Antibody Fv against an HPF/RaiA family ribosome-associated protein: design steps

The target is an HPF/RaiA family ribosome-associated protein from Rhizobacter sp.; the sequence shown may be one domain of it.

Target sequence: MQIDIRPSNLALQPEHAERIMRRASFALSRLSSRIRRVEVRLADVNGPRGGIDKRCRVLLHLDRGDPMLVEEKGSDLLALIDRVMDRVGRAVHKRLGLVTQARHASRSDRLLAVA

Starting antibody Fv, heavy-chain and light-chain variable domains: VH: QVQLVQSGAEVKKPGASVKVSCKASGYTFTDFEIGWFRQAPGQGLEWIGDIDPSDGKANYNEIFKGKATMTADTSTNTAYMELSSLRSEDTAVYYCSRYISYGTAAYWGQGTLVTVSS VL: DIQMTQRPDSLSASVGDRVTMSCKSSQSLIMPTSGSNALTWYQQKPGQPPKLLIYWASTRASGVPDRFSGSGSGTDFTFTISSLQPEDIATYYCQNSYTETITFGQGTKVEIK

Structure prediction before any mutation:
Amino acid sequence: MQIDIRPSNLALQPEHAERIMRRASFALSRLSSRIRRVEVRLADVNGPRGGIDKRCRVLLHLDRGDPMLVEEKGSDLLALIDRVMDRVGRAVHKRLGLVTQARHASRSDRLLAVA
Amino acid sequence: QVQLVQSGAEVKKPGASVKVSCKASGYTFTDFEIGWFRQAPGQGLEWIGDIDPSDGKANYNEIFKGKATMTADTSTNTAYMELSSLRSEDTAVYYCSRYISYGTAAYWGQGTLVTVSS
Amino acid sequence: DIQMTQRPDSLSASVGDRVTMSCKSSQSLIMPTSGSNALTWYQQKPGQPPKLLIYWASTRASGVPDRFSGSGSGTDFTFTISSLQPEDIATYYCQNSYTETITFGQGTKVEIK
């Protein structure tokens, strides 16, 4: 899965890039065959003093059409990365309609269903 | 469907200003940047800058800083590019475009001819 | 700013010919986190706005015919039309988006004999 990270008006530290890669992999690894690219845009925006001054925008380039877009704002870059990637995972799952197939359910799940 | 409709052709004298509009439809206006480009007669494409309608933040080509001003009105889904202190060298077709990735201009307006002559 | 140089400035070919053109950048366009190239190809027919053909150096945009392809990496890129058609008369531009400053090549004009 290819992940492009594009900072704007901020210096990207290695720990932020590593966090993005790790959290994106966790959120999206089961869907990697459906995703062409993940574009992560980080920006320092002019916010109130002591307020929200960072933005993270994630574009998921799928097989067709416009990319799927999820954006979050915040003051702490690591927390922001975590929050946006959690939303990305939920949004792409909903967009693609992915469900666990019943015929591959665990034996315990199958026994509960018959019960 | 995504559509970008630009304002009509303009004839201006040197020293005047022009404001070109770009009305967007068929998508969520604040989701993607609008880029502005120009093309002088018989010449190649030139990037003026781009704007993020979600916060109004713009990037300008250095040669247009102080000359171009880009704005976005989210209540009308319209982006604007104003060019000041016009000279004959500013005669060109001006385009707006919506990106799908930064700098990747997937959807284009029809163009606006601005003619600067005495 | 990253300089983009296209060659040739113009070319003339017959319908059915394989056409190639080059785009060279003054510095590498490889994105450090993914290895993707921040390079785009556009087609512009007379009197029309540009049309997106290829982005990320080799990804064909939706609805673009298979005869159009892009290749290359780093500083050297190639755009190919595998079998030239009459409707492919146009000028072709490469564009960099590696930084926040967007730059174009000067264009390659394609004509049919």
């Amino acid at each position: 899965m290819q992940i492009d990270i594009r900072p704007s008006n901020l210096a990207l530290q290695p720990e932020h890039a590593e966090r993005i890669m790790r959290r994106a992999s966790f959120a999206l690894s089961r869907l990697s065959s459906r995703i062409r690219r993940v574009e992560v845009r980080l920006a320092d925006v002019n916010g109130p003093r002591g307020g929200i001054d960072k933005r993270c925008r994630v574009l998921l380039h799928l097989d067709r059409g416009d990319p799927m877009l999820v954006e979050e704002k915040g003051s702490d870059l690591l927390a922001l990365i975590d929050r946006v990637m959690d939303r990305v995972g939920r949004a792409v799952h909903k967009r693609l309609g992915l469900v666990t197939q019943a015929r591959h359910a665990s034996r315990s799940d199958r026994l509960l269903a018959v019960a | 469907q995504v559509q970008l409709v630009q304002s009509g052709a303009e004839v201006k004298k040197p020293g005047a200003s022009v404001k070109v509009s770009c009305k967007a439809s068929g998508y969520t206006f604040t989701d993607f940047e609008i880029g502005w480009f120009r093309q002088a007669p018989g010449q190649g494409l030139e990037w003026i800058g781009d704007i993020d309608p979600s916060d109004g933040k713009a990037n300008y080509n250095e040669i247009f800083k102080g000359k171009a001003t880009m704005t976005a009105d989210t209540s009308t889904n319209t982006a604007y590019m104003e060019l000041s202190s016009l000279r004959s060298e500013d005669t060109a077709v001006y385009y707006c475009s919506r990106y799908i990735s930064y700098g990747t201009a997937a959807y284009w307006g029809q163009g606006t001819l601005v003619t600067v002559s005495s | 700013d990253i300089q983009m140089t296209q060659r040739p400035d113009s070319l003339s070919a017959s319908v059915g010919d394989r056409v190639t053109m080059s785009c060279k950048s003054s510095q590498s366009l490889i994105m450090p986190t993914s290895g993707s190239n921040a390079l785009t190809w556009y087609q512009q027919k007379p009197g029309q706005p540009p049309k997106l053909l290829i982005y990320w150096a080799s990804t064909r945009a939706s609805g673009v015919p298979d005869r159009f392809s892009g290749s290359g990496s780093g500083t050297d890129f190639t755009f190919t039309i595998s079998s030239l058609q009459p409707e492919d008369i146009a000028t072709y531009y490469c564009q960099n988006s590696y930084t926040e400053t967007i730059t174009f090549g000067q264009g390659t004009k394609v004509e049919i004999k």

The structures are predicted, not measured, and so is every effect on binding, which is judged by how a structure prediction model rates the interface. Residues are numbered sequentially along each chain shown, not by an antibody numbering scheme.

The first step makes the heavy-chain change Y102W, in CDR-H3. In the starting design, Y102 lies against target R6, and its backbone hydrogen-bonds to target E39. The change ranks about level with the starting design, which stays the incumbent. W102 is modelled against a wider patch, R6, E39, V40, R41, R57 and L59 on the target, and its backbone now bonds to R6. Elsewhere, heavy-chain D31 and F32 lose their contacts with target L69 and L59, and heavy-chain E33 loses its salt bridge with target R41. The larger ring probably gains surface at its own position while neighbouring contacts are given up, which would fit a level result.

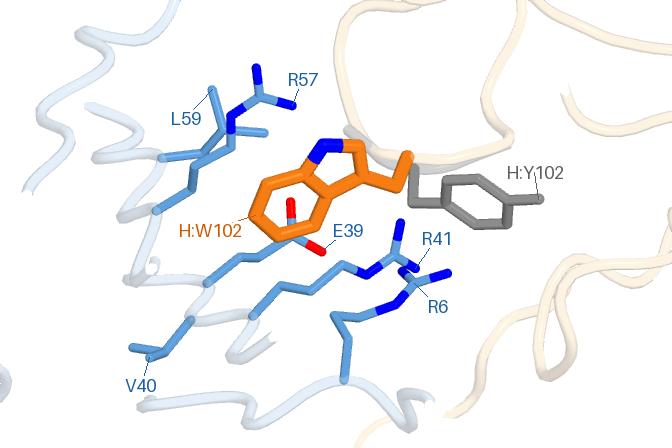
Close-up of heavy-chain Y102W, with the old side chain in gray, the new one in orange and target residues R6, E39, V40, R41, R57 and L59 in blue. Here and below, any dashes link polar atoms that lie close in one sampled model; some don't hold up in repeat predictions, and the text doesn't count them.

Next comes the heavy-chain change R98L, also in CDR-H3. R98 forms a salt bridge with target D66, pairing a positive side chain with a negative one. With leucine there, the design ranks far worse, and the incumbent stays. The model no longer settles on a reliable placement for the complex, so no new contacts can be read. The likely reason is charge: leucine is neutral and greasy, and cannot pair with an aspartate.

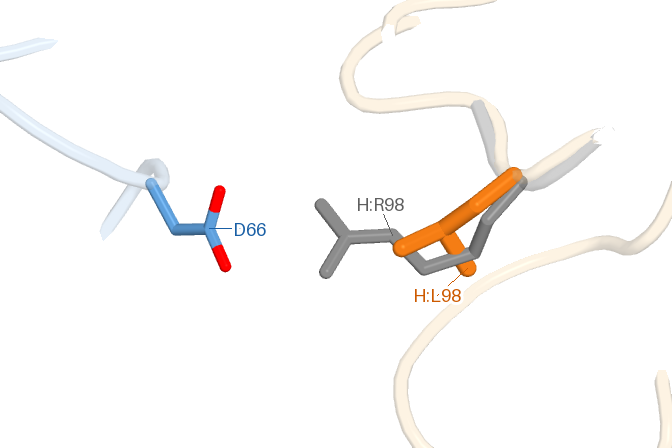
Close-up of heavy-chain R98L near target D66, with the variant laid onto the earlier design's pose.

The following step moves to the light-chain and changes M31N, in CDR-L1. In the incumbent, M31 only grazes target D4 and R6. The change ranks better and is carried forward, so the design with light-chain N31 becomes the incumbent. N31 now sits against target D4. Two contacts disappear elsewhere: the backbone bond from heavy-chain Y102 to target E39, and the bond from light-chain S36 to target R37. A plausible reading is that a smaller, polar side chain suits the polar surroundings of D4 better than methionine does.

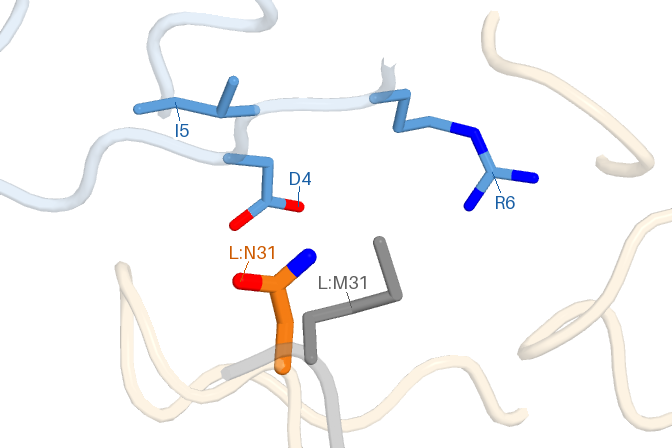
Close-up of light-chain M31N with target residues D4, I5 and R6.

The heavy-chain change Y102W is now tried again, this time on the incumbent with N31. Here Y102 contacts target R6 through its side chain. The result is again about level, and the incumbent is kept. W102 keeps the R6 contact and adds target R41, while light-chain S36 regains its hydrogen bond to target R37. Both tyrosine and tryptophan offer an aromatic face to an arginine, which may be why the prediction hardly separates them here.

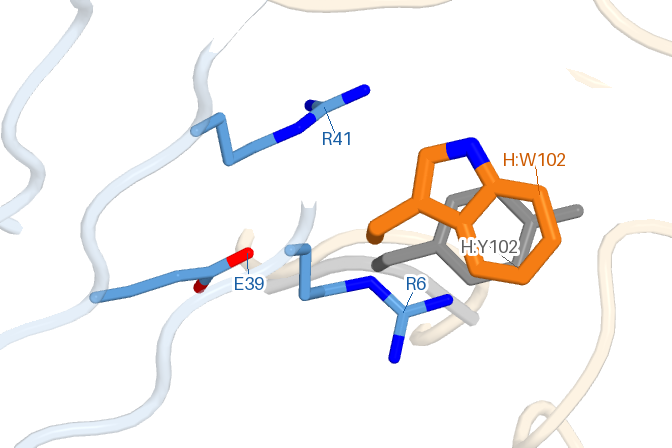
Close-up of heavy-chain Y102W on the design with light-chain N31, showing target residues R6, E39 and R41.

In CDR-L3, the light-chain change Y98G removes a whole side chain. Y98 makes only slight contact with target R6 in the incumbent, so its listed contacts give little sign of how much it matters. The change nevertheless ranks far worse and is not kept. G98 has no lasting contact with the target. The loss looks larger than the missing contact explains; glycine also makes a backbone more flexible, so a less well-held loop may contribute, though the contacts don't show this.

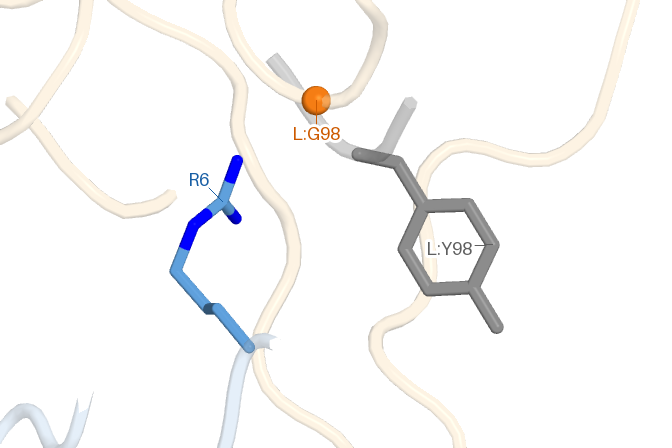
Close-up of light-chain Y98G with target residue R6.

Another step returns to heavy-chain R98 with the change R98H. As before, the arginine holds a salt bridge with target D66. Histidine is predicted to impair binding by a large margin, and the incumbent stands. Once more the model gives no dependable arrangement of the two partners. Histidine is shorter than arginine and mostly uncharged at neutral pH, so it is probably a poor stand-in for a full positive charge facing D66.

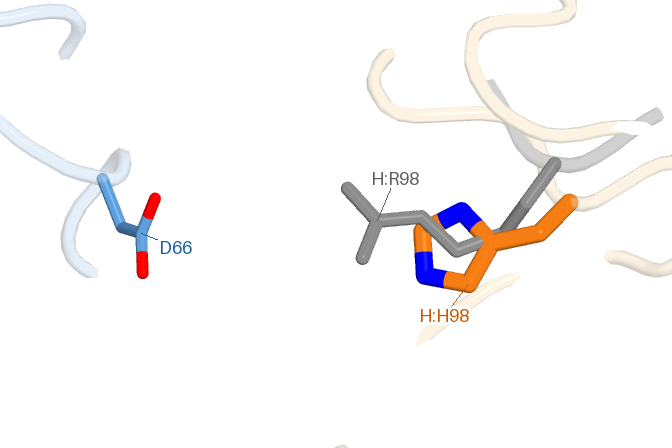
Close-up of heavy-chain R98H near target D66.

The heavy-chain change D55Q, in CDR-H2, replaces an acid with its neutral, slightly longer relative. D55 forms a salt bridge with target R55. In the prediction the variant comes out neither ahead nor behind, and the incumbent remains. Q55 gives up the salt bridge and rests against target V45 instead, while the backbone of heavy-chain T30 gains a hydrogen bond to target R57. Since heavy-chain D52 also pairs with target R55 and R57, the charge at position 55 may be partly redundant.

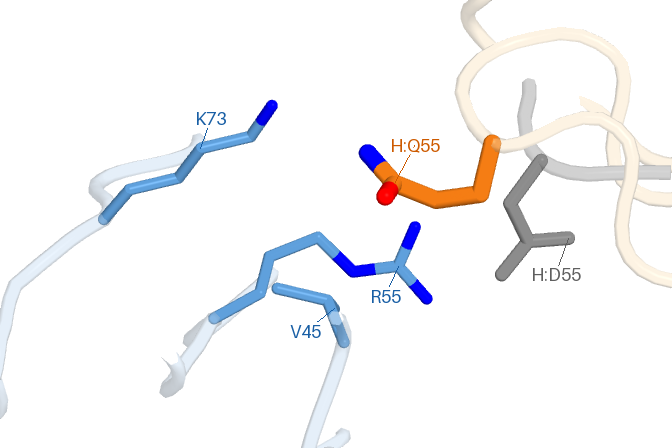
Close-up of heavy-chain D55Q with target residues V45, R55 and K73.

The light-chain change W56S, in CDR-L2, trades a large aromatic residue for a very small polar one. W56 covers target R37 and H61. Without it the design falls far behind in the prediction, and the change is dropped. The model can no longer place the complex with confidence. Serine has neither the size nor the aromatic surface to cover an arginine and a histidine, which is the probable cause.

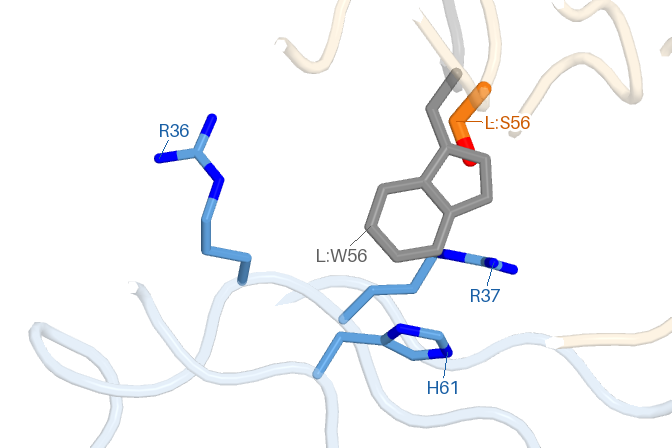
Close-up of light-chain W56S with target residues R36, R37 and H61.

Light-chain T33, in CDR-L1, is changed next, as T33A. The threonine side chain hydrogen-bonds to the backbone of target I3 and I5 and also rests against I5. The change ranks far worse, leaving the incumbent in place. A33 keeps no stable contact with the target, and a regained bond between light-chain S36 and target R37 does not make up for it. Alanine lacks the hydroxyl group, so the lost hydrogen bonds are the likely reason.

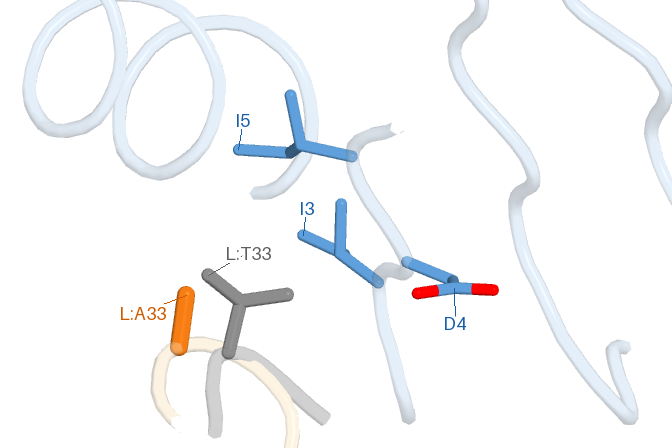
Close-up of light-chain T33A with target residues I3, D4 and I5.

Three positions further along CDR-L1, the light-chain change S36Q keeps a polar residue but makes it much larger. S36 hydrogen-bonds to target D4 in the incumbent. Glutamine is predicted to impair binding severely, and the incumbent is retained. No trustworthy pose comes out, so the contacts cannot say what goes wrong. Because both residues are polar, the added size is the more likely problem.

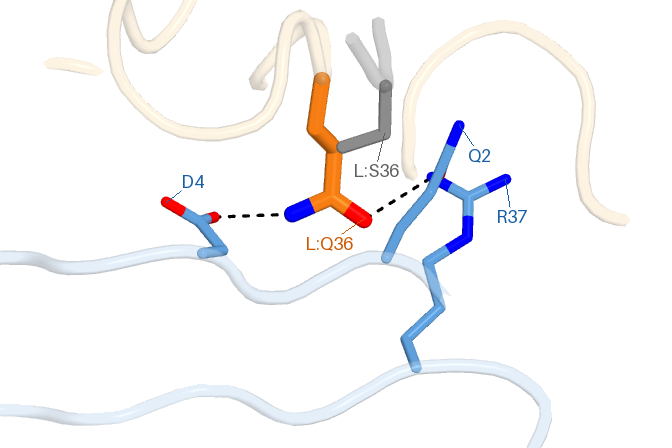
Close-up of light-chain S36Q with target residues D4, Q2 and R37.

A second change at light-chain position 33, T33Q, restores a polar group but on a longer side chain. The threonine it replaces bonds to the backbone of target I3 and I5 and touches I5. This variant ranks worse, though not by as much as T33A, and the incumbent is unchanged. Q33 still lies against I5 but makes neither backbone bond. Polarity alone therefore seems insufficient here; a compact polar side chain appears to fit better.

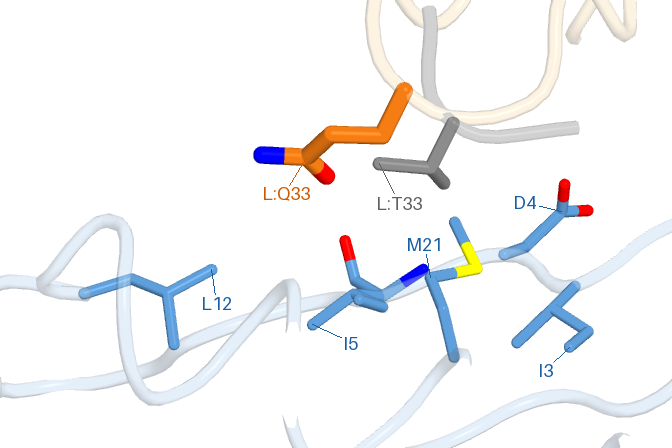
Close-up of light-chain T33Q with target residues I3, D4, I5, L12 and M21.

The light-chain change A38Y, at the far end of CDR-L1, builds outward from a small residue. A38 has no lasting contact with the target. The tyrosine is predicted to improve binding, and the design carrying both N31 and Y38 becomes the incumbent. Y38 hydrogen-bonds to target D4 and lies against target R6. Nearby, the backbone of light-chain S34 bonds to target Q2, and S36 gains bonds to Q2 and R37. Tyrosine combines an aromatic ring with a hydroxyl group, which probably suits a site where an arginine and an aspartate sit close together.

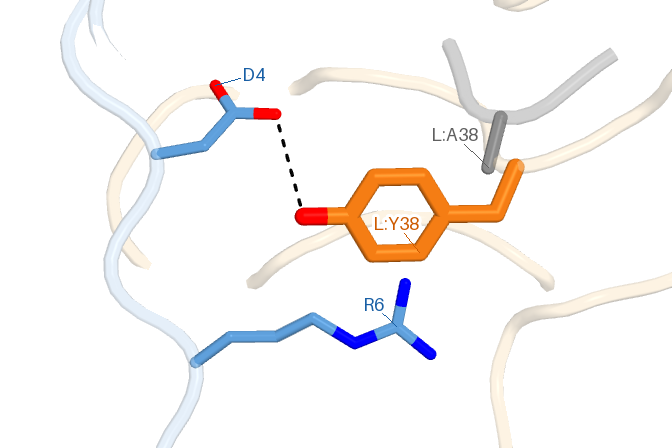
Close-up of light-chain A38Y with target residues D4 and R6.

With that incumbent, the heavy-chain change Y102W is tested a third time. Y102 now touches both target R6 and target R41. On this background tryptophan ranks worse, so tyrosine stays. W102 holds on to R41 but loses R6, and heavy-chain F32 loses its contact with target L59. In the two earlier tests the tryptophan kept its R6 contact, so losing it is a reasonable, unproven explanation for the different result.

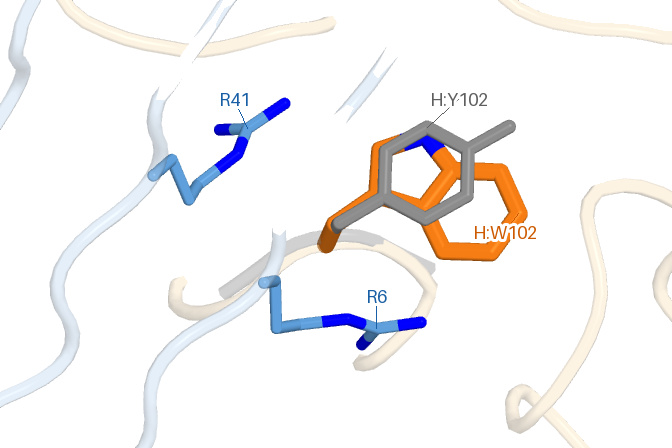
Close-up of heavy-chain Y102W on the design with light-chain N31 and Y38, showing target residues R6 and R41.

Light-chain position 56 is revisited with W56Y, a milder change that keeps an aromatic ring. The tryptophan covers target R37 and H61. The variant comes out behind in the prediction, by a smaller margin than W56S, and is not carried forward. Y56 still rests on R37 but no longer on H61. The backbone of light-chain R60 gains a bond to target R36, while heavy-chain F32 loses target L59 and light-chain S36 loses its bond to Q2. The smaller ring likely covers too little of the surface.

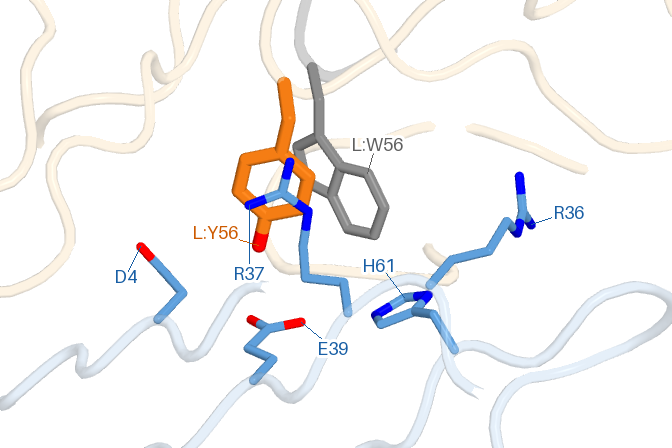
Close-up of light-chain W56Y with target residues D4, R36, R37, E39 and H61.

In CDR-H1, the heavy-chain change E33Y takes away a negative charge. E33 forms a salt bridge with target R41. The prediction ranks the variant worse, and glutamate is kept. Y33 does hydrogen-bond to R41, and light-chain E100 picks up a salt bridge with the same arginine, but heavy-chain F32 loses its contact with L59. A neutral hydrogen bond is probably a weaker match for arginine than an opposite charge.

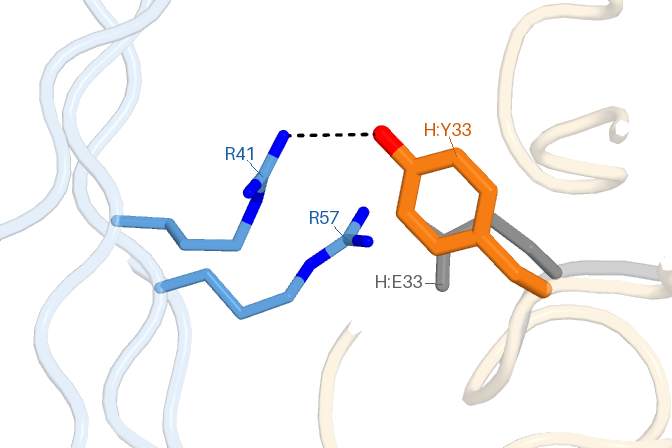
Close-up of heavy-chain E33Y with target residues R41 and R57.

The light-chain change Y98L returns to the CDR-L3 position where glycine was tried. In the incumbent, the backbone of Y98 hydrogen-bonds to target R6. Leucine ranks about the same, so the incumbent is not replaced. The backbone of L98 makes the same bond to R6, although light-chain S34 loses its backbone bond to target Q2. Taken with Y98G, this suggests that position 98 needs a sizeable side chain more than it needs an aromatic one.

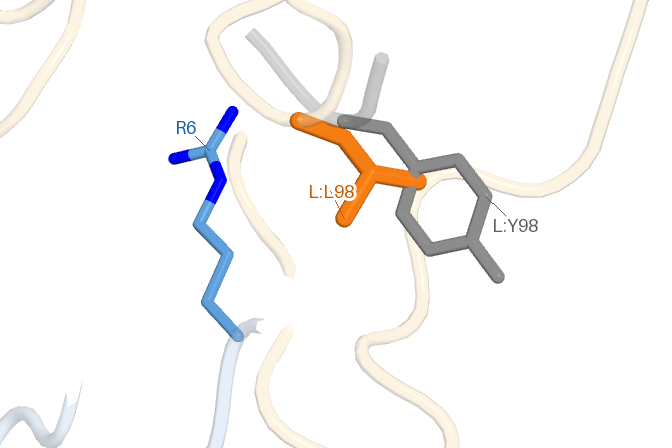
Close-up of light-chain Y98L with target residue R6.

The best design overall is therefore the starting antibody with two light-chain changes, M31N and A38Y. It is predicted to rank far better than the start, and the model is confident in its interface. In it, the side chain of N31 hydrogen-bonds to the backbone of target I5.

Best design, heavy-chain and light-chain variable domains: VH: QVQLVQSGAEVKKPGASVKVSCKASGYTFTDFEIGWFRQAPGQGLEWIGDIDPSDGKANYNEIFKGKATMTADTSTNTAYMELSSLRSEDTAVYYCSRYISYGTAAYWGQGTLVTVSS VL: DIQMTQRPDSLSASVGDRVTMSCKSSQSLINPTSGSNYLTWYQQKPGQPPKLLIYWASTRASGVPDRFSGSGSGTDFTFTISSLQPEDIATYYCQNSYTETITFGQGTKVEIK

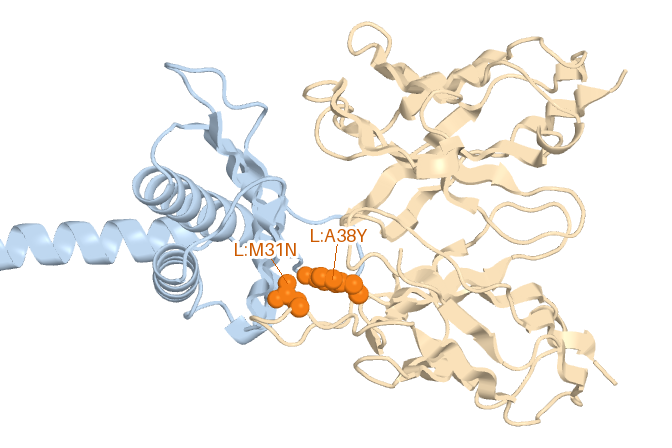
The whole final complex, with the target in pale blue, the binder in pale orange and the side chains that differ from the start as orange spheres.

This target presents many arginines, with a few acidic residues among them, and the predictions favor a binder that answers each in kind. Heavy-chain position 98 should stay arginine, facing D66; both neutral leucine and histidine rank far worse. Heavy-chain position 33 favors glutamate, facing R41. Not every acid is equally critical, since D55Q costs nothing in the prediction. Light-chain position 56 favors a full tryptophan over R37 and H61: tyrosine is worse and serine far worse. In CDR-L1, threonine is favored at 33 and serine at 36, where the larger or less polar replacements tried all rank lower, while asparagine at 31 and tyrosine at 38 each help when added alone. Light-chain position 98 tolerates tyrosine or leucine but not glycine. Heavy-chain position 102 accepts tyrosine throughout, whereas tryptophan is level on two backgrounds and worse on the third, so a change that looks neutral is worth testing again once its surroundings have changed. The main things to avoid are removing the charge that faces D66 or R41, shrinking the aromatic cover over R37 and H61, and crowding the small polar positions of CDR-L1.